# Substitutions in an antibody Fv against a SnoaL-like domain-containing protein

The antibody covers a surface of the SnoaL-like domain-containing protein made of proline-rich loops, a short stretch of helix and largely nonpolar side chains from neighboring strands. Every structure and binding verdict described here is a computed prediction, not a measurement.

Target sequence: MAAIDLAREYISRVNGRDGSGAAALFAQDGEIIAPVGRVYRGWDAIAAFIEAAPPATTAQIAERTMGTHRVVLHGVVQTPRFAPAQIEWIFDVDGDRIRRLTINHLRD

Starting Fv: VH: EVQLVQSGAEVKKPGSSVKVSCKASGGTLTINEMNWVRQAPGQGLEWMGGIDIVFNLTNYAQKFQGRVTITADESTSTAYMELSSLRSEDTAVYFCARVSQKNFFAFDIWGQGTMVTVSS VL: QSVLTQPPSASGTPGLRVTISCSGSSSIIGDDLVNWYQHLPGTAPKLLIHSNNKRPSGVPDRFSGSKSGTSASLAISGLQSEDEADYYCAATGYSLNGDVFGGGTKLTVL

A model of the two together, with the target as the first chain:
């Protein structure tokens, strides 16, 4: 599975409210680095982070691959109570698993 | 299991401010989105605003814009709502409420409420 | 004044069915998801229904929700004395900046 396919599958599972399924895309010791710098390591912590987050719909704007192991997505996260947020997802992939996902809030 | 525990009742003079706290307890869960809803005597529920800690965003109902400030302290798992320039019509029970992905946009866990009485 | 209109009161007979209505404009109910809350004064409100008709875990299946046009409805079958409470509809969705609550309905079980 190419790195871009993992990134797209992550977004799809999160938009479909499948937090444990999204976490399963990660390596066992994989991690999410949230916008405020907090680190969620391992499947249980990653699933808990995704399931605790407010529901959101991601509209993809741009995809960029950087070699065979890094994908950058830029998109907009929309929730009912907050202004649309411009988000950067940086996927670092090892084999067919996500090793690290960095989530950044882009200021406009 | 997860509970939201709010600070105690307050009696305030018109023109003053009140700051209500809401502490999440019952595990390692982080506050990701916290909202504030009030109920004046004989009235229904009214959304005041909320905070999204993950993206560091706040939003306030237009009625309260300029008078309400919502903040959070992740290290203590506590959210705060401060309402300034209090008037008698601000007498109400103030609730904090949480959102989780499981229940979509709905408020699935609520604090016990904090009575704020504004009187001269 | 609430933009979601509920009857201020309703009553029902134990064991039977009662419905509580919630009406609004097409831009409020038509476009947004409707939630229902149960509230016993002096306690925390409780989520009964989210996303028009979905029950959270732990809510009995005798509670149901529906939405049609500019109207939503909460139905309670097999009515029990502990169902005596205030019930609020709320609209939540991307077309609103926040939540809008109905005025509430006080349900009496006779």
């Amino acid at each position: 599975m190419a790195a871009i396919d993992l990134a797209r599958e992550y977004i799809s599972r999160v938009n479909g409210r499948d937090g444990s399924g999204a976490a399963a895309l990660f390596a066992q010791d994989g991690e999410i680095i949230a916008p405020v710098g907090r680190v969620y390591r391992g499947w249980d912590a990653i699933a808990a982070f995704i399931e605790a987050a407010p529901p959101a719909t991601t509209a993809q704007i741009a995809e960029r691959t950087m070699g065979t192991h890094r994908v950058v997505l830029h998109g907009v996260v929309q929730t009912p109570r907050f202004a649309p947020a411009q988000i950067e997802w940086i996927f670092d992939v090892d084999g067919d698993r996500i090793r690290r996902l960095t989530i950044n809030h882009l200021r406009d | 299991e997860v509970q939201l525990v709010q600070s105690g009742a307050e009696v305030k003079k018109p023109g003053s401010s009140v700051k209500v706290s809401c502490k999440a307890s019952g595990g390692t869960l982080t506050i990701n989105e916290m909202n504030w809803v009030r109920q004046a005597p004989g009235q229904g529920l009214e959304w005041m605003g909320g905070i999204d800690i993950v993206f560091n965003l706040t939003n306030y109902a237009q009625k309260f814009q300029g008078r309400v400030t919502i903040t959070a302290d992740e290290s203590t798992s506590t959210a705060y709502m401060e309402l300034s320039s209090l008037r008698s019509e601000d007498t109400a029970v103030y609730f904090c409420a949480r959102v989780s992905q499981k229940n979509f946009f709905a408020f699935d866990i609520w604090g016990q409420g904090t009575m704020v009485t504004v009187s001269s | 004044q609430s933009v979601l209109t509920q009857p201020p009161s309703a009553s029902g007979t134990p064991g039977l069915r009662v419905t509580i209505s919630c009406s609004g404009s097409s831009s409020i109910i038509g476009d947004d998801l409707v939630n229902w809350y149960q509230h016993l004064p002096g306690t925390a409100p409780k989520l009964l229904i989210h996303s028009n008709n979905k029950r959270p875990s732990g809510v009995p299946d005798r509670f149901s929700g529906s939405k049609s046009g500019t109207s939503a409805s909460l139905a309670i079958s097999g009515l029990q004395s502990e169902d005596e409470a205030d019930y609020y509809c709320a609209a939540t969705g991307y077309s609103l900046n926040g939540d809008v609550f109905g005025g509430g309905t006080k349900l009496t079980v006779l």

Numbering is sequential along each chain and follows no antibody scheme. At the start, loops from both antibody chains surround target P80, R81 and F82, while heavy-chain CDR-H2 also reaches target P35, V77 and I87. Each mutant is built on and compared with the incumbent, the best design so far.

## Heavy-chain N59Y

For binding to the target, N59Y is predicted to be very harmful. In CDR-H2, N59 hydrogen-bonds to the backbone of target R81 and rests against target F82. The mutant cannot be placed reliably on the target, perhaps because the much longer tyrosine cannot reproduce that close polar contact.

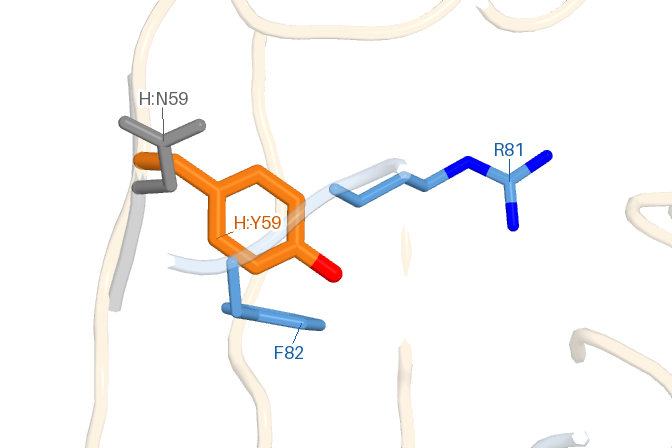
Heavy-chain N59Y laid onto the earlier pose near target R81 and F82, with the old side chain gray, the new one orange and target residues blue. Dashes in these pictures mark polar contacts in a single prediction; the discussion ignores those that don't recur across predictions.

## Light-chain Y94V

The model says Y94V weakens the interface. The CDR-L3 tyrosine lies along target Q78, T79 and P80, whereas the valine mutant has no dependable bound arrangement. A short, branched side chain probably cannot cover this stretch of loop.

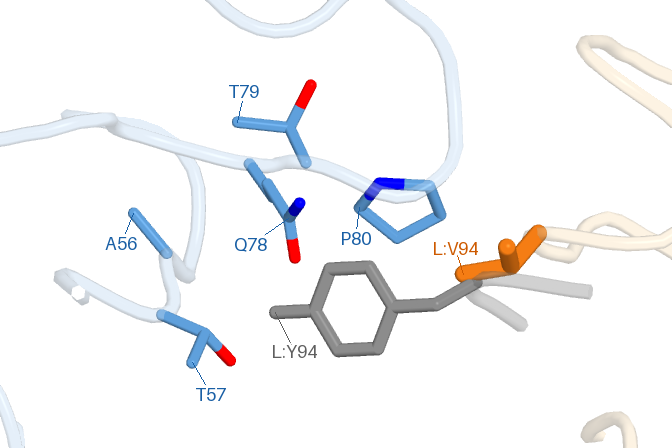
Light-chain Y94V beside target Q78, T79 and P80.

## Light-chain T92I

T92I can be called a predicted winner for binding. Threonine in CDR-L3 only grazes target P80 and R81, but isoleucine packs against both, and heavy-chain F104 gains contact with target T79. The larger hydrocarbon group plausibly suits the proline ring and the nonpolar stem of the arginine. This mutant becomes the incumbent.

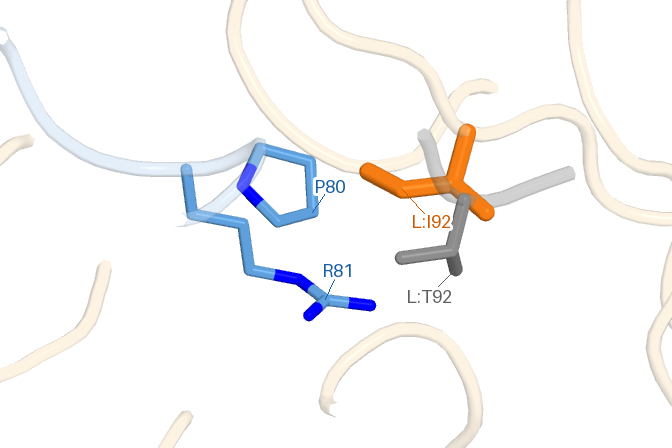
Light-chain T92I beside target P80 and R81.

## Heavy-chain A106P and light-chain L96F

After A106P/L96F, the antibody is expected to bind more loosely. Heavy-chain position 106 stays at the fringe of target R81. Light-chain L96 hardly reaches target P80, while F96 meets target Q78, F82, A83 and P84. Among other shifts, heavy-chain F55 loses target P35 and heavy-chain F104 loses target A52. Such losses may outweigh the new packing, though neither substitution can be blamed alone.

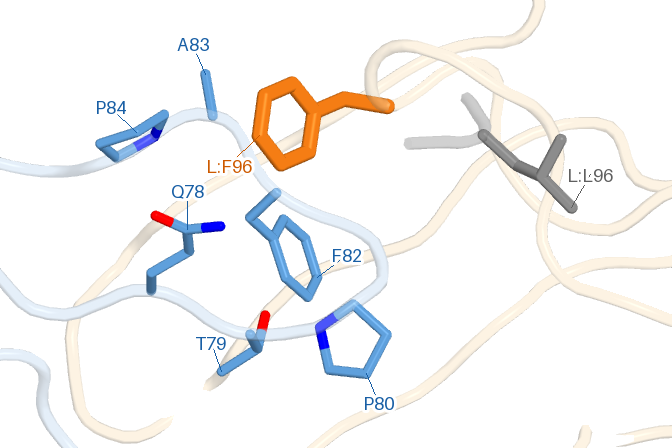
Light-chain L96F near target Q78, F82, A83 and P84, with the old binder laid onto the new pose.

## Heavy-chain N32E

N32E is computed to harm binding. In CDR-H1, N32 sits against target A52, but glutamate finds no lasting partner, and heavy-chain F104 loses target A52 and A53 while gaining P55. A charged group seems poorly suited to this small nonpolar contact.

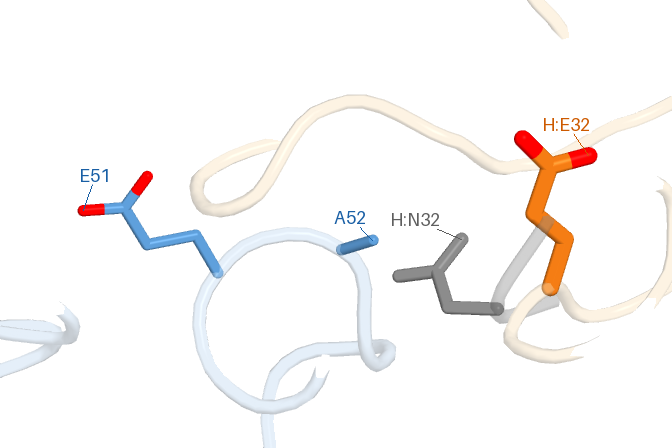
Heavy-chain N32E near target E51 and A52.

## Light-chain Y94L

Modeling indicates that Y94L weakens the interface. Leucine merely brushes target Q78, T79 and P80, where tyrosine packs, and some heavy-chain contacts also disappear. Together with the valine mutant, this suggests that hydrophobicity alone cannot replace the reach and flat face of the ring.

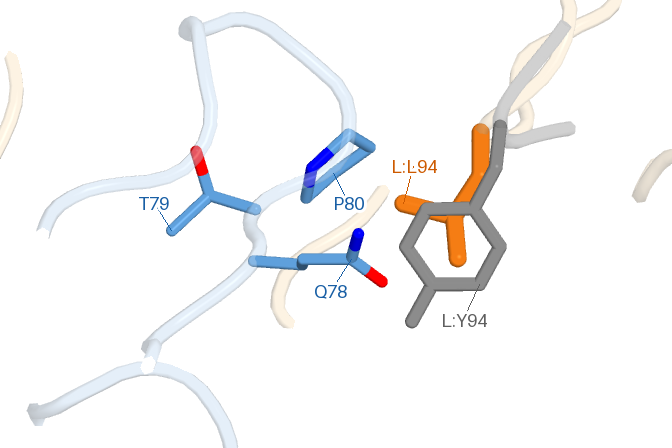
Light-chain Y94L beside target Q78, T79 and P80.

## Heavy-chain L57I

L57I rates as neutral for predicted binding. Both isomers contact target F82 from CDR-H2, and isoleucine also reaches target H105. The added contact brings no clear benefit, so the incumbent keeps leucine.

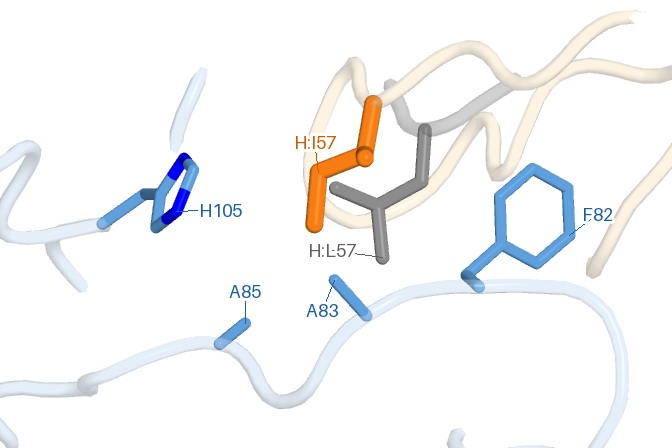
Heavy-chain L57I near target F82 and H105.

## Heavy-chain G50F/F55T

After G50F/F55T, the antibody is expected to bind far more loosely. In the incumbent, G50 lies just within reach of target F82, while F55 packs against target P35, P54, V77 and I87 and hydrogen-bonds through its backbone to target H105. No trustworthy complex emerges for the mutant. Crowding at position 50, lost nonpolar packing at position 55, or both could be responsible.

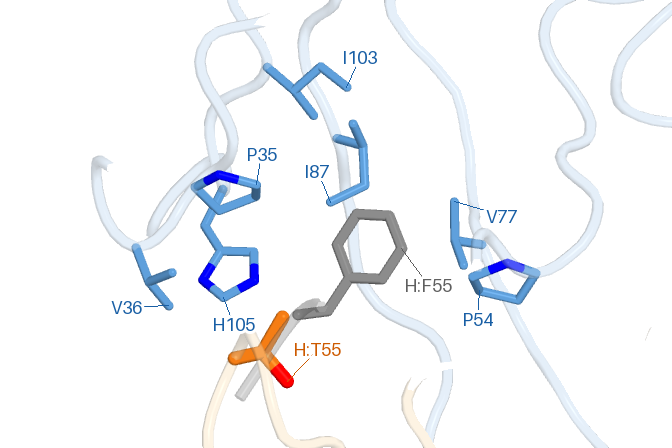
Heavy-chain F55T laid onto the earlier pose near target P35, P54, V77, I87 and H105.

## Heavy-chain N59L

For binding, N59L is predicted to be severely harmful. As with tyrosine, the mutant's placement on the target is uncertain. Leucine is close to asparagine in size but cannot hydrogen-bond to the backbone of target R81, so loss of that bond is a reasonable explanation for both results.

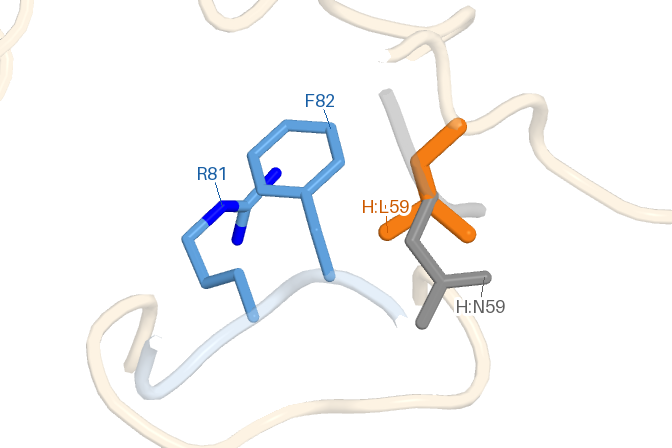
Heavy-chain N59L beside target R81 and F82.

## Light-chain I92D

According to the model, I92D greatly weakens the interface. Isoleucine packs against target P80 and R81, and the aspartate mutant yields no convincing pose. An acid might look attractive beside an arginine, but the order of isoleucine, threonine and aspartate suggests that this position rewards nonpolar surface.

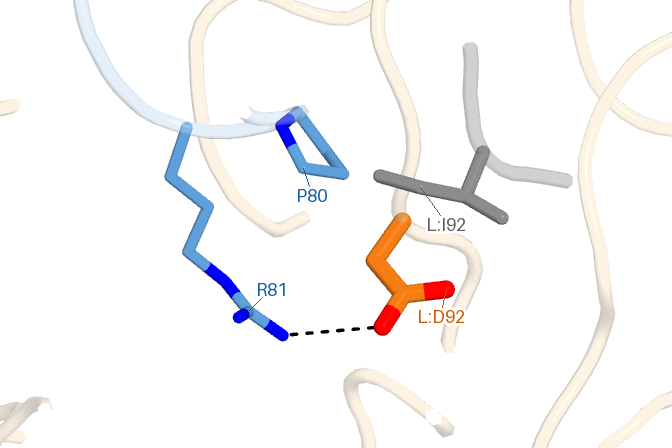
Light-chain I92D beside target P80 and R81.

## Heavy-chain E33D

E33D counts as a predicted loser for binding. From CDR-H1, E33 forms a salt bridge with target R81 and leans on target F82, whereas aspartate maintains neither contact. The charge is unchanged, so the missing methylene group probably leaves the carboxylate short of its partner.

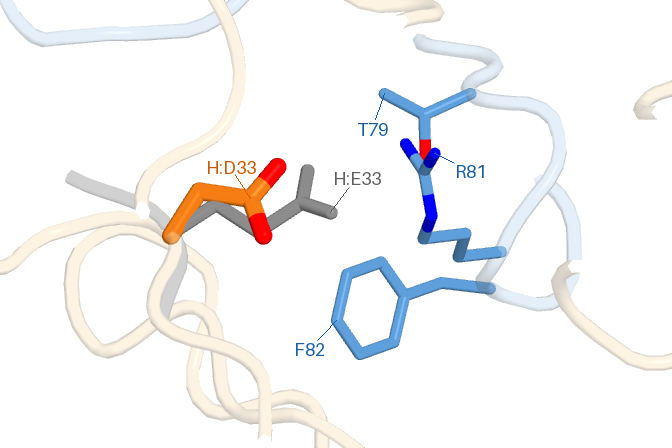
Heavy-chain E33D near target T79, R81 and F82.

## Heavy-chain N32I/F55W

With N32I/F55W, looser binding is expected. Position 32 still contacts target A52. W55 keeps target V77, I87 and the backbone hydrogen bond to target H105, but trades target P35 and P54 for I103. Elsewhere, heavy-chain E74 loses target R38 and Y40 as other contacts form. The bulky indole may shift the fit, although its effect cannot be separated from that of I32.

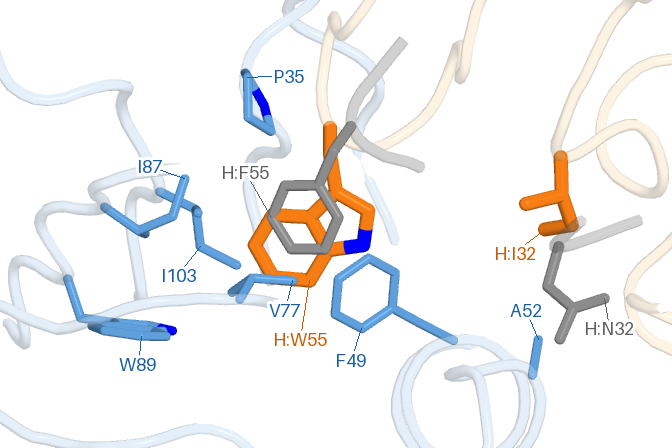
Heavy-chain N32I/F55W near target P35, A52, V77, I87 and I103.

## Heavy-chain T30I/F55Y

For binding to the target, T30I/F55Y is predicted to be beneficial. In CDR-H1, T30 scarcely meets target A52, while I30 settles against target Y40, A48, F49 and A52. Y55 retains target V77 and I87 and adds I103, giving up target P35, P54 and the hydrogen bond to H105.

Covering the nonpolar face of the helix with isoleucine is an appealing explanation, but neither substitution is tested alone. Both join light-chain T92I in the new incumbent.

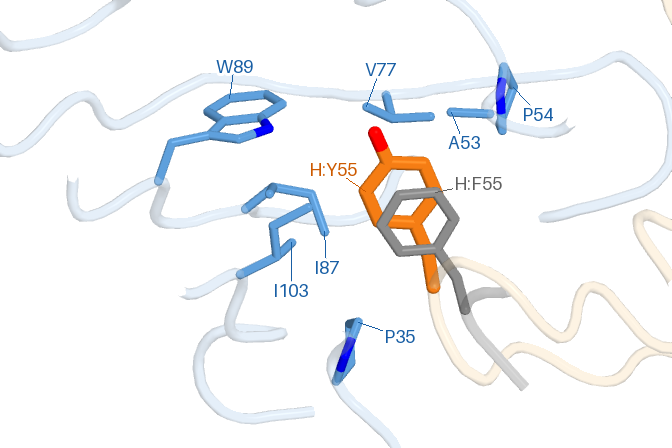
Heavy-chain F55Y near target P35, P54, V77, I87 and I103.

## Heavy-chain Q101Y

The model says Q101Y leaves the interface about as strong as before. In CDR-H3, glutamine contacts target E51 and A52, while tyrosine extends along target A52 through P55. Heavy-chain F104 loses target P55, so the ring may largely redistribute packing. The incumbent stands.

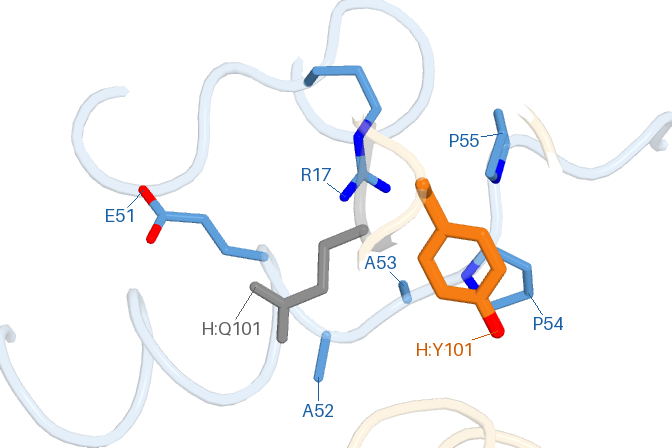
Heavy-chain Q101Y beside target E51, A52, A53, P54 and P55.

## Heavy-chain D52L

D52L emerges as a winner for predicted binding. Both CDR-H2 side chains pack against target F82. Meanwhile, heavy-chain Y55 gains target P35 and heavy-chain L57 loses target A85. These contacts explain little by themselves, but leucine is probably easier to bury against an aromatic ring than a carboxylate is. The substitution is carried forward.

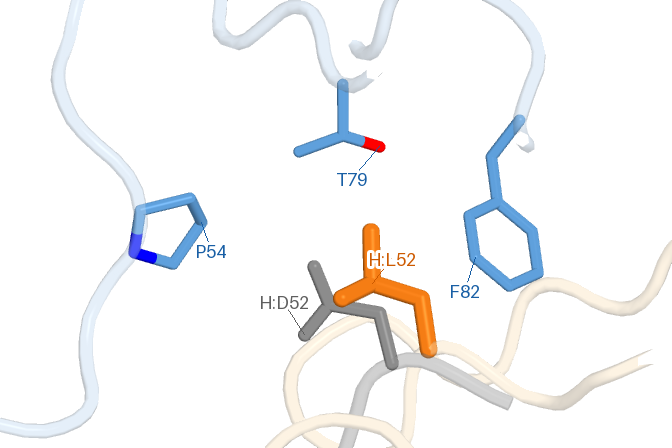
Heavy-chain D52L near target P54, T79 and F82.

## Heavy-chain N56D

After N56D, the antibody is expected to bind much as before. Asparagine only skims target V36, and aspartate makes no persistent contact. This CDR-H2 position appears peripheral enough to tolerate a charge, and the incumbent is unchanged.

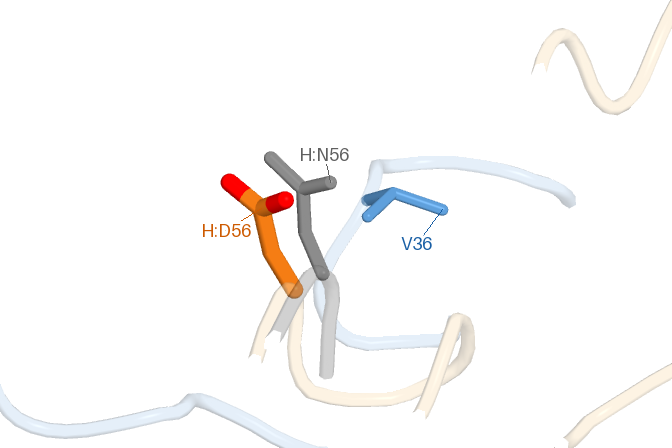
Heavy-chain N56D near target V36.

## Heavy-chain V54W/Q101K

V54W/Q101K is computed to be inconsequential for binding. V54 contacts target F49 and P54, whereas W54 covers target P35, F49, A52 and A53. K101 exchanges target A52 for E51 and A53 and hydrogen-bonds to the backbone of target I50. However, heavy-chain N32 loses its hydrogen bond to target A52, and heavy-chain F104 loses target A52 and A53. Gains and losses may cancel, and the pair is not kept.

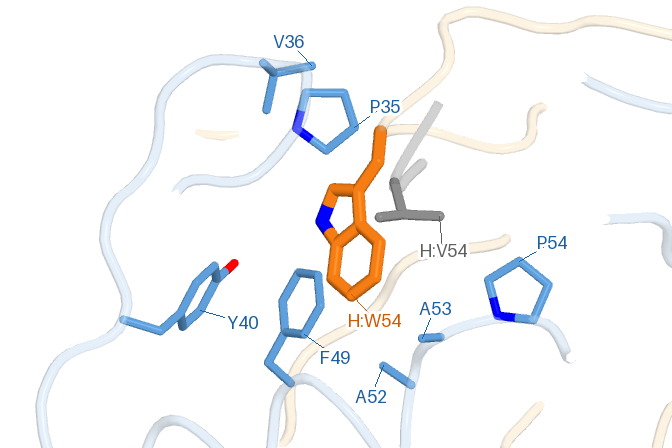
Heavy-chain V54W near target P35, F49, A52, A53 and P54.

## Heavy-chain G50L

In the model, G50L weakens the interface. Glycine has only a glancing contact with target F82, while leucine packs against target R81. Despite further new contacts, heavy-chain E33 loses target F82, heavy-chain N32 loses its hydrogen bond to target A52, and heavy-chain F104 also leaves that alanine. Added bulk may disturb the surrounding fit, which would agree with the earlier mutant containing G50F.

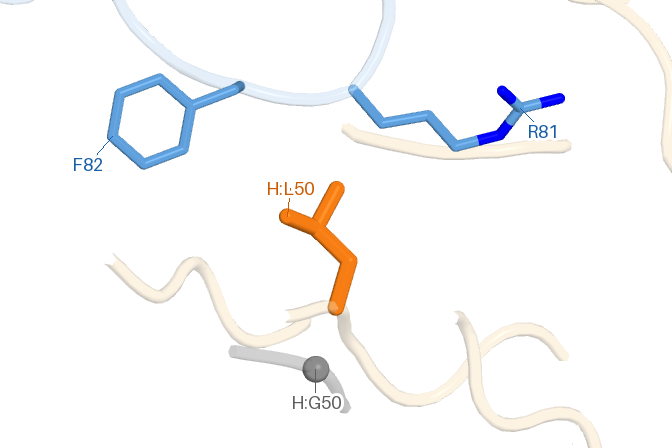
Heavy-chain G50L beside target R81 and F82.

## Heavy-chain T30I/D52L/F55Y with light-chain T92I

The best design overall combines these substitutions. It is predicted to bind far better than the starting Fv, with moderate confidence in the modeled interface.

Final Fv: VH: EVQLVQSGAEVKKPGSSVKVSCKASGGTLIINEMNWVRQAPGQGLEWMGGILIVYNLTNYAQKFQGRVTITADESTSTAYMELSSLRSEDTAVYFCARVSQKNFFAFDIWGQGTMVTVSS VL: QSVLTQPPSASGTPGLRVTISCSGSSSIIGDDLVNWYQHLPGTAPKLLIHSNNKRPSGVPDRFSGSKSGTSASLAISGLQSEDEADYYCAAIGYSLNGDVFGGGTKLTVL

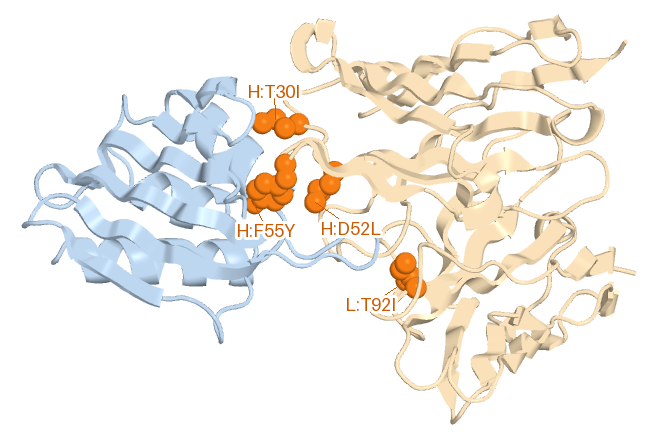
The final complex, with the target pale blue, the antibody pale orange and side chains that differ from the start as orange spheres.

## What this target wants from a binder

The predictions favor a precise polar grip on target R81. Heavy-chain E33 supplies an acid long enough for a salt bridge, and heavy-chain N59 an amide for the backbone. Light-chain D99 and heavy-chain F105 and F107 also engage this arginine, though their roles are untested.

Around that grip, the predictions favor nonpolar packing: light-chain I92 on target P80 and R81, heavy-chain L52 on target F82, and the ring of light-chain Y94 along target Q78 to P80. Heavy-chain I30 on the target helix and Y55 on target V77 and I87 are favored as a pair.

They disfavor acids at light-chain 92 and heavy-chain 32, aliphatic replacements for light-chain Y94, shortening heavy-chain E33, replacing heavy-chain N59 and adding bulk at heavy-chain G50. The changes tried at heavy-chain 54, 56, 57 and 101 bring no clear predicted gain, even where they touch more of the target.